The target is a putative single-stranded DNA binding protein from Corallinophycidae.

Target sequence: MNICLLTARVIESPKRIFHNNQYLTEFTISFPHLKKKLCCTTVICSGKMSQEAFDLYYLGDYIILEGRLLIKKSPNQKFKLVIKIINLHPAHIFINKW

Starting nanobody, numbered sequentially along the chain: QVQLVESGGGLVQAGGSLRLSCAASGATSSLKYMTWFRQAPGKEREFVAAVYRSSGYTTYLPSVKGRFTISRDNAKNTVYLQMSSLKPEDTAVYYCGGKEDNGFLDDDDFDYWGQGTQVTVSS

In silico complex, binder last:
């Protein structure tokens, strides 16, 4: 099973990209990976959620996401974490902000 | 490659203010993040603040939030740390860090470092 559940913050506005004959929505998030330490990674939304992510989520928003972890190898031979979103929700009120 | 040069450190009394600068040169378009870390004697290097260059998004160590402000001047390729309400526990060498890719905002995952600038807050 490859599923993660994160509370995260949007740190780069969602943007539409075209890939494999479909539009995706891509944005950058931050989340705490250790006490008081942040990790920043790319998330990708496809399908029906792609338009919703682009329309309803903004820089600075806190979100709850369910996603699958992808490891991609970049041209410079580094490994990068990417999260493919399964579900995405606003995170409103009871989180420790970062 | 990117070179980072800090300035603006010094001695200041508690409750005072300082503004640190980090001038970036070289292939600066490769940087996604610029950050401030600090290291007090006998302690590990500690994250202080970051700015995500494309969006201007900022994040802070909780103990400095509301007292410190990170900002950038894109025309000068310079990042600032405005420090106010300084406390003796803010005494440290302050380092500018640069990061090319997403990943951890931990000191061991940064690509470039400046030489550091000393900040001393007297009581």
């Amino acid at each position: 099973m490859n599923i993660c559940l994160l509370t995260a913050r949007v740190i780069e506005s969602p943007k539409r990209i075209f890939h494999n004959n479909q539009y995706l929505t891509e944005f950058t998030i931050s989340f705490p990976h250790l006490k008081k330490k942040l990790c920043c990674t790319t998330v990708i939304c496809s399908g029906k959620m792609s338009q919703e992510a682009f329309d309803l989520y903004y820089l600075g928003d806190y979100i709850i996401l369910e996603g699958r972890l992808l490891i991609k190898k970049s041209p410079n031979q580094k490994f990068k974490l990417v999260i493919k979103i399964i579900n995405l929700h606003p995170a409103h009120i009871f989180i420790n902000k970062w | 490659q990117v070179q980072l040069v800090e300035s603006g450190g010094g001695l200041v009394q508690a409750g005072g203010s300082l503004r640190l600068s980090c001038a970036a040169s070289g292939a600066t378009s490769s940087l996604k993040y610029m950050t401030w870390f600090r290291q007090a004697p006998g302690k590990e290097r500690e994250f202080v603040a970051a700015v995500y260059r494309s969006s201007g998004y900022t994040t802070y160590l909780p103990s400095v939030k509301g007292r410190f402000t990170i900002s950038r001047d894109n025309a000068k390729n310079t990042v600032y740390l405005q420090m106010s309400s300084l406390k003796p526990e803010d005494t440290a060498v302050y380092y500018c860090g640069g990061k090319e890719d997403n990943g951890f905002l931990d000191d061991d995952d940064f690509d470039y470092w400046g030489q550091g600038t000393q900040v001393t807050v007297s009581s």

Every structure and outcome here is a computational prediction, and none has been measured in a lab.

Does p.Tyr52Phe + p.Ser55Glu do anything to binding at all? In the binder's CDR2, Tyr52 lies against target Ile11 and Glu12, hydrogen bonding to the latter. Ser55 bonds to the backbone of target Ile11 and touches Leu59.

Result: Not really; the prediction is neutral, so the starting design remains the incumbent, the best so far. Phe52 loses the hydrogen bond but reaches target Cys40, Glu55 bonds to target Ser13, and binder Lys32 gains a salt bridge with target Glu12. Gains and losses may cancel.

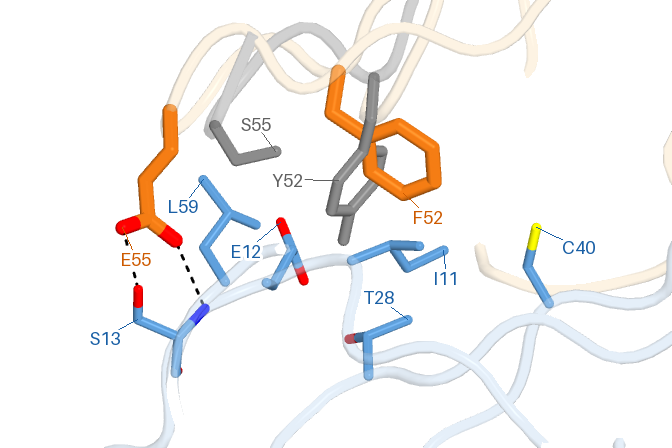
The substitutions p.Tyr52Phe + p.Ser55Glu appear with old side chains in gray, new ones in orange, and target residues including Ile11, Glu12 and Ser13 in blue. Here and below, any dashes link polar atoms that lie close in one sampled model; only those that persist from model to model count as bonds in the text.

Is p.Leu105Ile a gain or a loss for binding? Leu105, in CDR3, shares a backbone hydrogen bond with target Leu38 and nestles against Leu38 and Cys40.

Result: Seemingly a large loss, with no reliable complex predicted. Isoleucine is just as hydrophobic but branches closer to the backbone, which may disturb the pairing of the main chains.

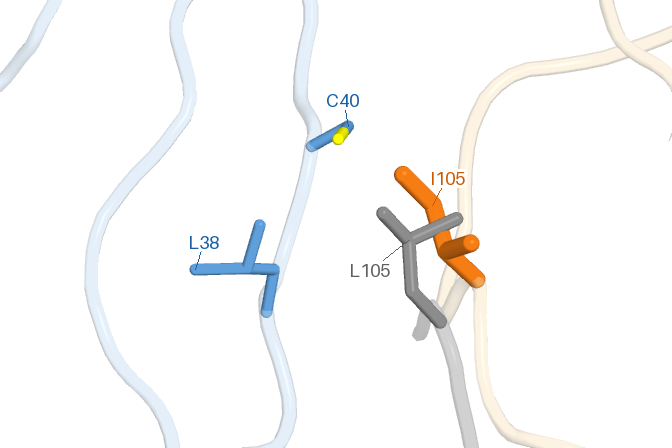
The substitution p.Leu105Ile is shown beside target Leu38 and Cys40.

How does p.Tyr52Lys + p.Ser55Asp bind compared with the incumbent? It puts charges at the CDR2 positions that meet target Ile11, Glu12 and Leu59.

Result: It is predicted to bind more weakly, and its placement is uncertain. Lysine might seem a natural partner for target Glu12, but ring packing could matter more. The aspartate may also contribute.

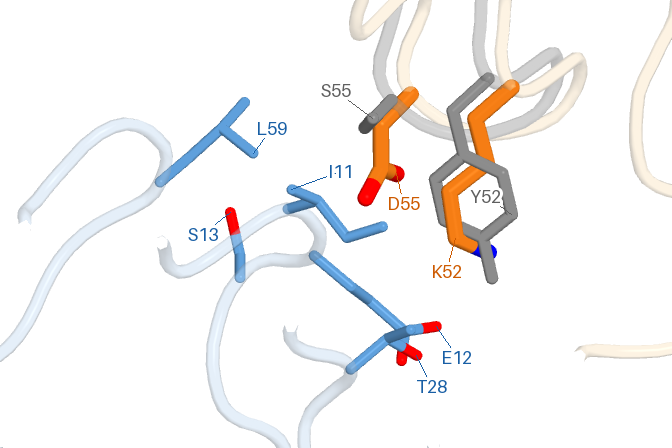
Target Ile11, Glu12 and Leu59 surround p.Tyr52Lys + p.Ser55Asp.

Can you order p.Tyr33Trp without worrying about losing binding? Tyr33, in CDR1, rests on target Ile11 and Cys40.

Result: Yes, predicted binding holds steady, though the substitution is not kept. Trp33 touches the same residues, while a few contacts vanish elsewhere, including that of binder Tyr52 with target Ile11. The patch seems to accept a larger ring without rewarding it.

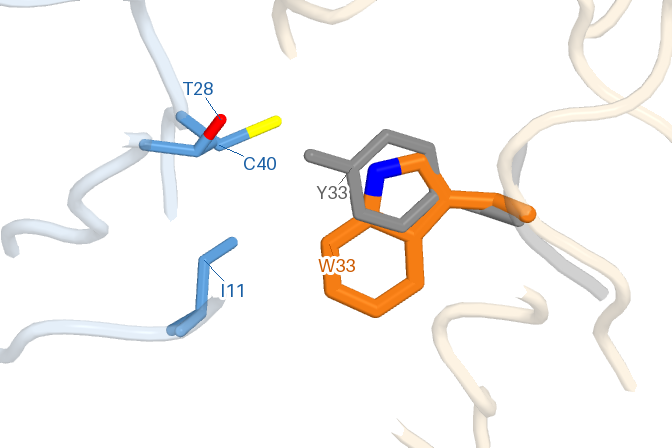
The substitution p.Tyr33Trp appears with target Ile11, Thr28 and Cys40.

Does p.Phe104Asp + p.Asp106Trp affect binding at all? In CDR3, Phe104 leans on target His33 and Cys39, while Asp106 hydrogen bonds to target His33 and touches Lys37.

Result: Yes, it weakens predicted binding and leaves no dependable bound structure. Putting a charge at a packing position could be costly, as could swapping a small polar partner for a bulky ring. This mutant cannot separate the two.

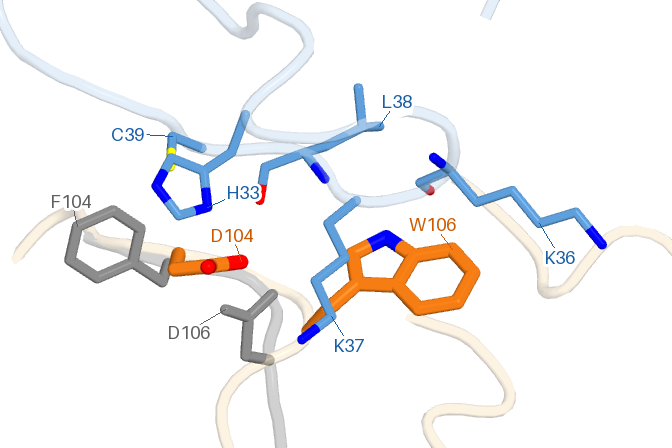
Target His33, Lys37 and Cys39 are drawn around p.Phe104Asp + p.Asp106Trp.

Would you call p.Tyr52Phe + p.Ser54Arg a gain or a loss? Both original CDR2 residues hydrogen bond to target Glu12, and Tyr52 also covers target Ile11.

Result: A loss, by the prediction. Phe52 packs as it does in the earlier neutral mutant, but Arg54 ends up near target Lys15 with no bond to Glu12. Repulsion between the positive charges is a plausible cause.

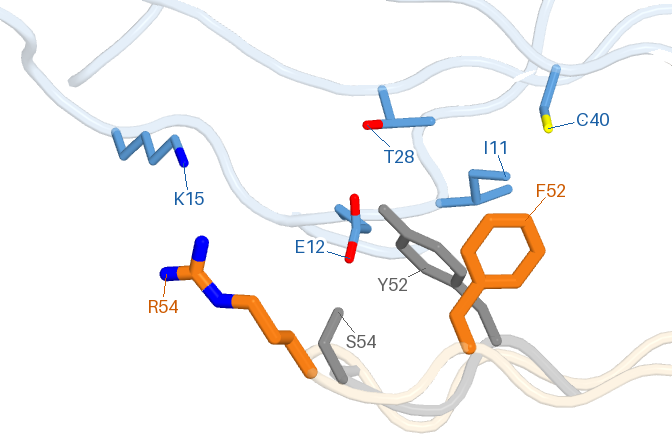
The pair p.Tyr52Phe + p.Ser54Arg is shown with target Ile11, Glu12 and Lys15.

How does p.Tyr57Glu + p.Asn102Leu compare with the incumbent? Tyr57, in CDR2, hydrogen bonds to target Arg9 and lies across Arg9, Ile11 and Leu59. Asn102, in CDR3, touches target Cys40 and Thr41 and bonds to Thr42.

Result: Computed binding is far weaker, and the binder cannot be placed with confidence. Glutamate could complement target Arg9 but probably suits the hydrophobic neighbors poorly. Removing the polar group of Asn102 may add to the cost.

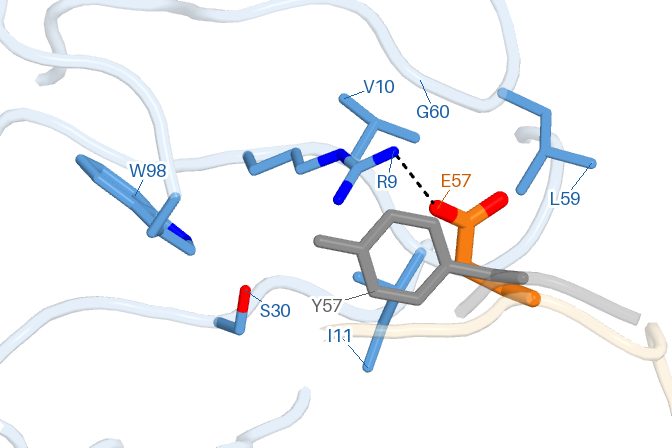
The p.Tyr57Glu substitution appears among target Arg9, Ile11 and Leu59.

Is p.Tyr33Phe + p.Asn102Gly safe to order? Binder Tyr33 contacts target Ile11 and Cys40, and binder Asn102 runs along target Cys40 to Thr42.

Result: No, binding is expected to drop sharply, and no trustworthy complex emerges. Phenylalanine removes only a hydroxyl, whereas glycine removes a whole side chain and can loosen a loop. Glycine is thus the likelier cause, though it is not tested alone.

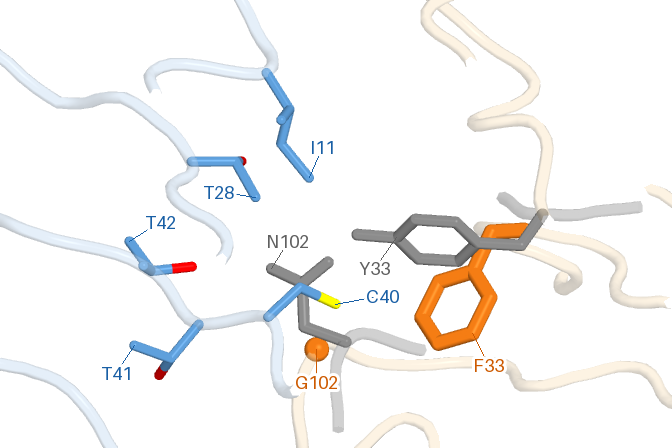
Target Ile11, Cys40 and Thr42 accompany p.Tyr33Phe + p.Asn102Gly.

Does p.Thr59Ile + p.Gly103Phe make any difference? Thr59, in CDR2, touches target Leu38, and Gly103, in CDR3, pairs its backbone with that of target Cys40.

Result: Yes, predicted binding is much weaker, with no clear bound arrangement. Glycine lets backbones approach closely, so a ring there may obstruct the pairing, although Ile59 could share responsibility.

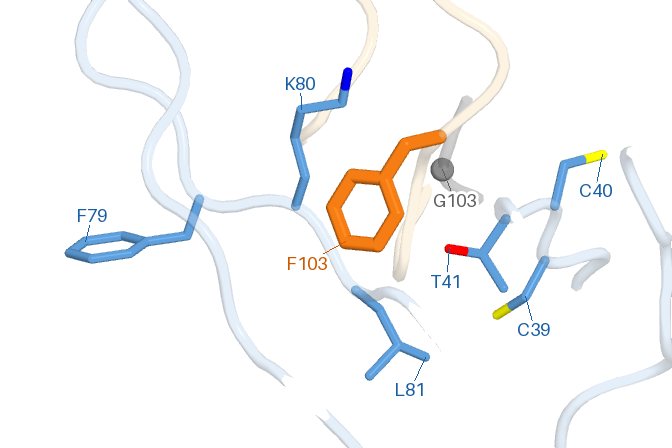
The p.Gly103Phe substitution is drawn near target Cys39, Cys40 and Lys80.

Is p.Tyr57Phe + p.Thr59Ile a gain or a loss, in your view? Binder Tyr57 bonds to target Arg9 while covering Ile11 and Leu59, and binder Thr59 meets target Leu38.

Result: The calculation suggests a loss. Phe57 keeps the packing and adds target Gly60 but gives up the hydrogen bond. Ile59 still reaches only target Leu38, and binder Tyr33 slips off target Cys40. The added hydrophobicity apparently buys too little to offset these losses.

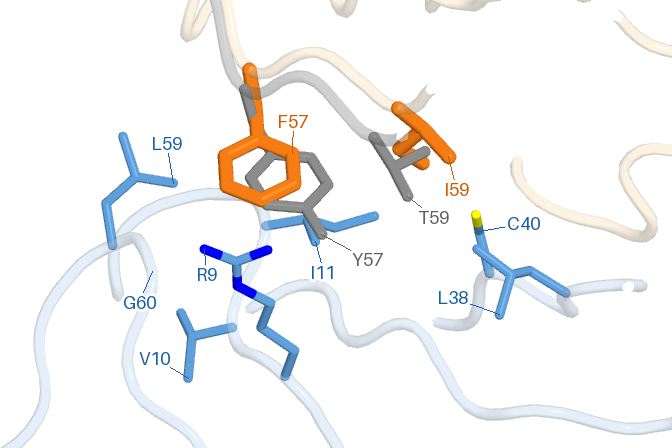
Target Arg9, Ile11, Leu38 and Gly60 frame p.Tyr57Phe + p.Thr59Ile.

How does p.Tyr57Leu + p.Phe104Pro bind relative to the incumbent? It replaces two binder rings, one on target Arg9, Ile11 and Leu59, the other on target His33 and Cys39.

Result: It is predicted to bind more tightly and becomes the incumbent. Both new residues retain the old packing partners, and Leu57 adds target Gly60. The tyrosine's hydrogen bond is gone, but the backbone of binder Thr58 now bonds to target Arg9. Proline may also steady CDR3, though neither substitution can be credited alone.

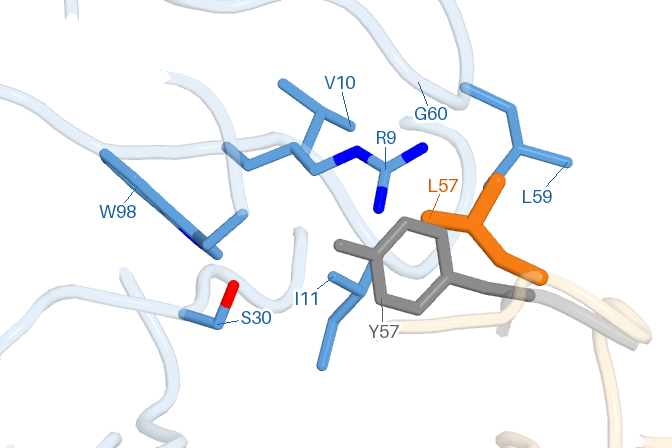
The p.Tyr57Leu substitution is shown with target Arg9, Ile11, Leu59 and Gly60.

Can you add p.Asn102Leu without risking binding? In the new incumbent, Asn102 still touches target Cys40 and Thr41 and hydrogen bonds to Thr42.

Result: No, predicted binding falls. Leu102 spreads over target Thr28 and Cys40 to Thr42 but cannot make the hydrogen bond. Binder Asp101 and Asp106 also lose their packing against target Lys80 and Lys37, respectively. In this setting, the wider contact seems not to repay those costs.

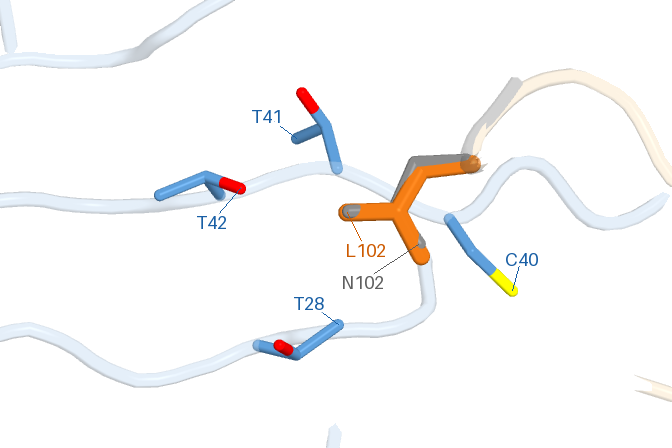
Target Thr28, Cys40, Thr41 and Thr42 surround p.Asn102Leu.

Does p.Asn102Lys do anything to binding? It exchanges the same binder asparagine, with its bond to target Thr42, for a long, positively charged side chain.

Result: Yes, it weakens computed binding. Yet Lys102 forms a salt bridge with target Glu12 and hydrogen bonds to Thr28 and Thr42. It does lose contact with target Cys40, and binder Asp101 stops packing against target Lys80, but the contacts do not clearly explain the decline.

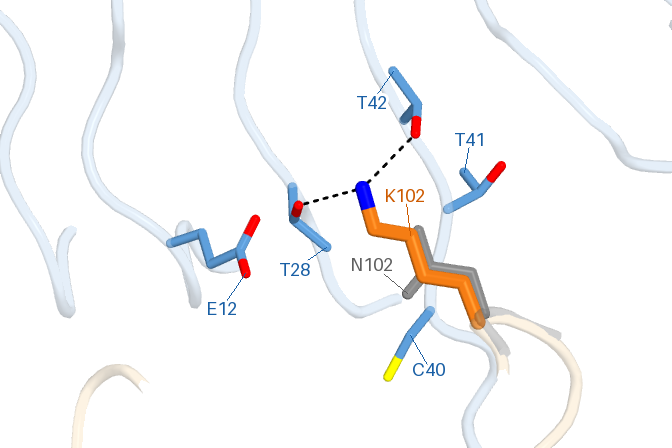
The substitution p.Asn102Lys appears with target Glu12, Thr28 and Thr42.

Would you judge p.Thr59Met a gain or a loss? The binder's short Thr59 touches only target Leu38.

Result: A large predicted gain, and this mutant becomes the incumbent. Met59 spans target Ile11, Leu38, Cys40 and Trp98. The binder's framework joins in, with Phe47 on target Leu38 and Leu61 on target Lys36, although Lys65 approaches the similarly charged target Arg9. A long, flexible side chain probably fills a hydrophobic space that threonine cannot reach across.

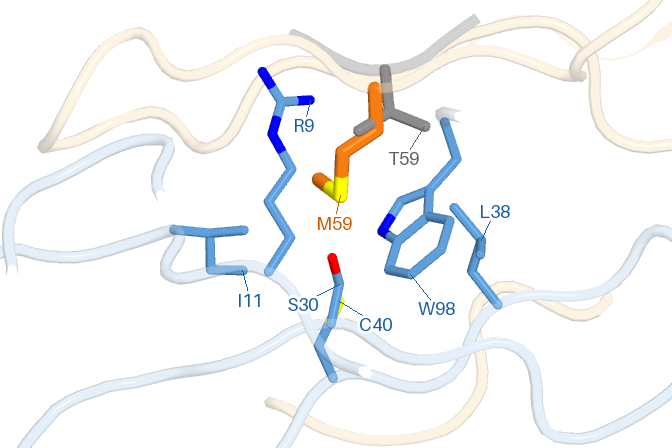
Target Ile11, Leu38, Cys40 and Trp98 are drawn around p.Thr59Met.

How does p.Leu57Phe + p.Leu105Phe measure up to the incumbent? Binder Leu57 sits on target Arg9, Ile11 and Leu59, and binder Leu105 on target Leu38 and Cys40.

Result: Its modelled binding is weaker. Phe105 keeps the backbone bond to target Leu38 but no longer packs against it, and neither does binder Phe47. Phe57 adds target Gly60, while binder Thr58 and Met59 lose target Arg9 and Ile11, respectively. The rings may disturb a close fit, which new salt bridges elsewhere apparently cannot make up for.

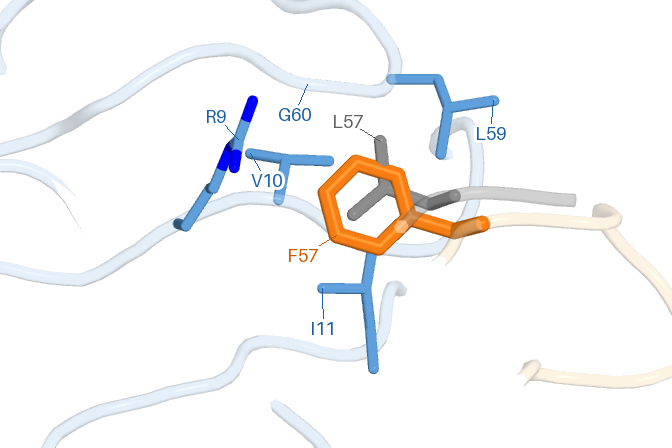
The p.Leu57Phe substitution appears beside target Arg9, Ile11 and Leu59.

Could you order p.Tyr33Thr and count on keeping binding? The ring of binder Tyr33 lies over target Ile11 and Cys40.

Result: No, a steep drop is predicted, with no credible docking. Threonine retains a hydroxyl but is probably too short to cover the patch. Since tryptophan is tolerated here, the ring seems to be what matters.

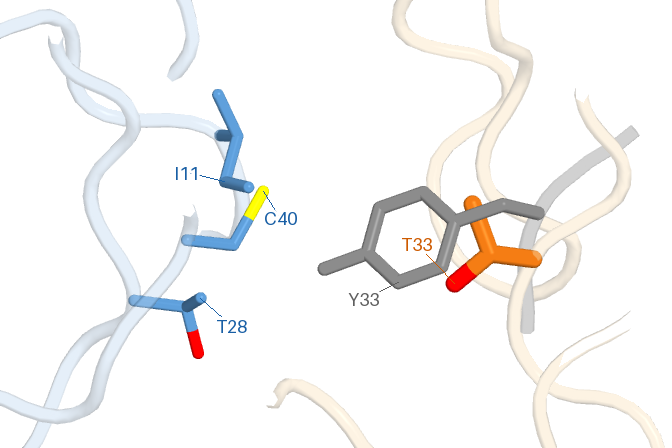
Target Ile11, Thr28 and Cys40 are shown with p.Tyr33Thr.

Does p.Tyr33Phe + p.Asn102Leu change binding at all? In the incumbent, Tyr33 meets target Ile11 and Cys40, while Asn102 touches target Cys40 and bonds to Thr42.

Result: Yes, it strengthens predicted binding, and both substitutions are carried forward. Phe33 keeps the ring's contacts, and Leu102 settles against target Thr28, Cys40 and Thr41. Binder Tyr52 also reaches target Thr28, and Ser54 bonds to target Glu12. Recall that Leu102 alone is a loss in an earlier incumbent. It may fit better alongside the less polar Phe33, or depend on Met59, which has arrived since.

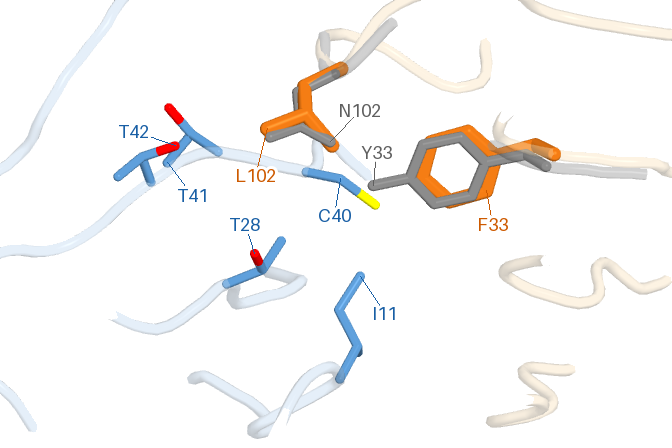
The pair p.Tyr33Phe + p.Asn102Leu appears with target Ile11, Thr28, Cys40 and Thr41.

Is p.Tyr52Trp + p.Leu105His a gain or a loss? Binder Tyr52 now contacts target Ile11, Glu12 and Thr28 and bonds to Glu12. Binder Leu105 holds target Leu38 and Cys40.

Result: Seemingly a heavy loss, with the predicted complex too uncertain to read. Tryptophan may crowd its site, and polar histidine may be a poor match for target Leu38. Either could be responsible.

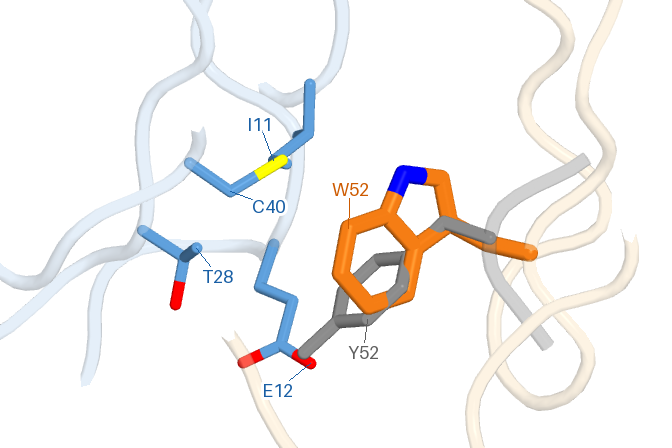
The p.Tyr52Trp substitution is drawn with target Ile11, Glu12, Thr28 and Cys40.

How does p.Gly103Glu + p.Leu105Val bind compared with the incumbent? Binder Gly103 and Leu105 make backbone hydrogen bonds to target Cys40 and Leu38, respectively.

Result: It is expected to bind far more weakly and has no well-defined position on the target. Adding a side chain at 103 and branching near the backbone at 105 both echo earlier losses, and either may disrupt the pairing with the target strand.

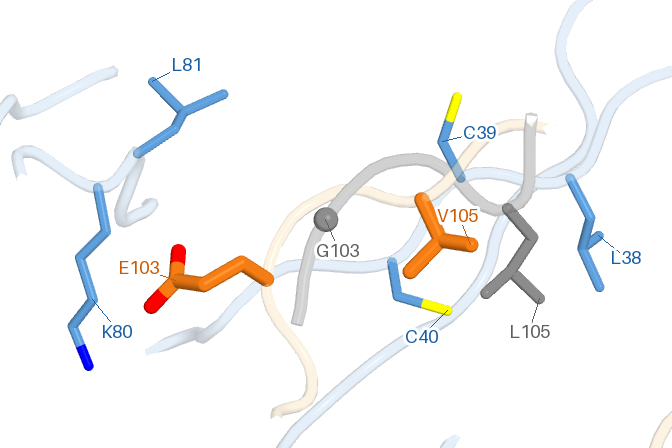
Target Leu38, Cys39 and Cys40 appear beside p.Gly103Glu + p.Leu105Val.

The best design overall carries p.Tyr33Phe + p.Tyr57Leu + p.Thr59Met + p.Asn102Leu + p.Phe104Pro. It has a confidently modelled interface and is predicted to bind far better than the starting nanobody.

Final sequence: QVQLVESGGGLVQAGGSLRLSCAASGATSSLKFMTWFRQAPGKEREFVAAVYRSSGLTMYLPSVKGRFTISRDNAKNTVYLQMSSLKPEDTAVYYCGGKEDLGPLDDDDFDYWGQGTQVTVSS

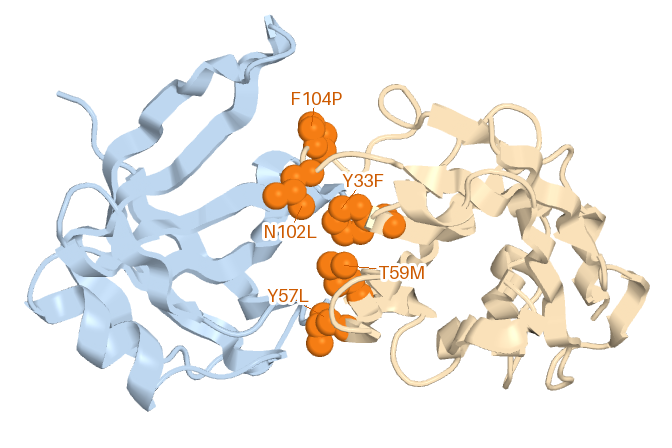
The whole final complex shows the target in pale blue and the binder in pale orange, with side chains that differ from the start as orange spheres.

The predictions favor a binder that pairs its CDR3 backbone with the target strand at Leu38 and Cys40 and covers the hydrophobic surface extending to Ile11. For the pairing, they favor Gly103 and Leu105, where even isoleucine is very costly. For the surface, they favor an aromatic ring at binder position 33 and the long, flexible Met59, the only substitution that brings a gain on its own. Leu57 with Pro104, and Phe33 with Leu102, are supported as pairs.

Around that core, the favored design keeps a tyrosine-sized ring at position 52, small polar residues at 54 and 55 near target Glu12 and Ile11, and Asp106 beside target His33. The predictions discourage a short side chain at binder position 33 and lysine at 102. Less certainly, because the evidence comes from paired substitutions, they also discourage any side chain at 103, glycine at 102, a positive charge near target Lys15, and charges at packing positions 52, 57 and 104. Overall, they favor a close hydrophobic fit over additional salt bridges.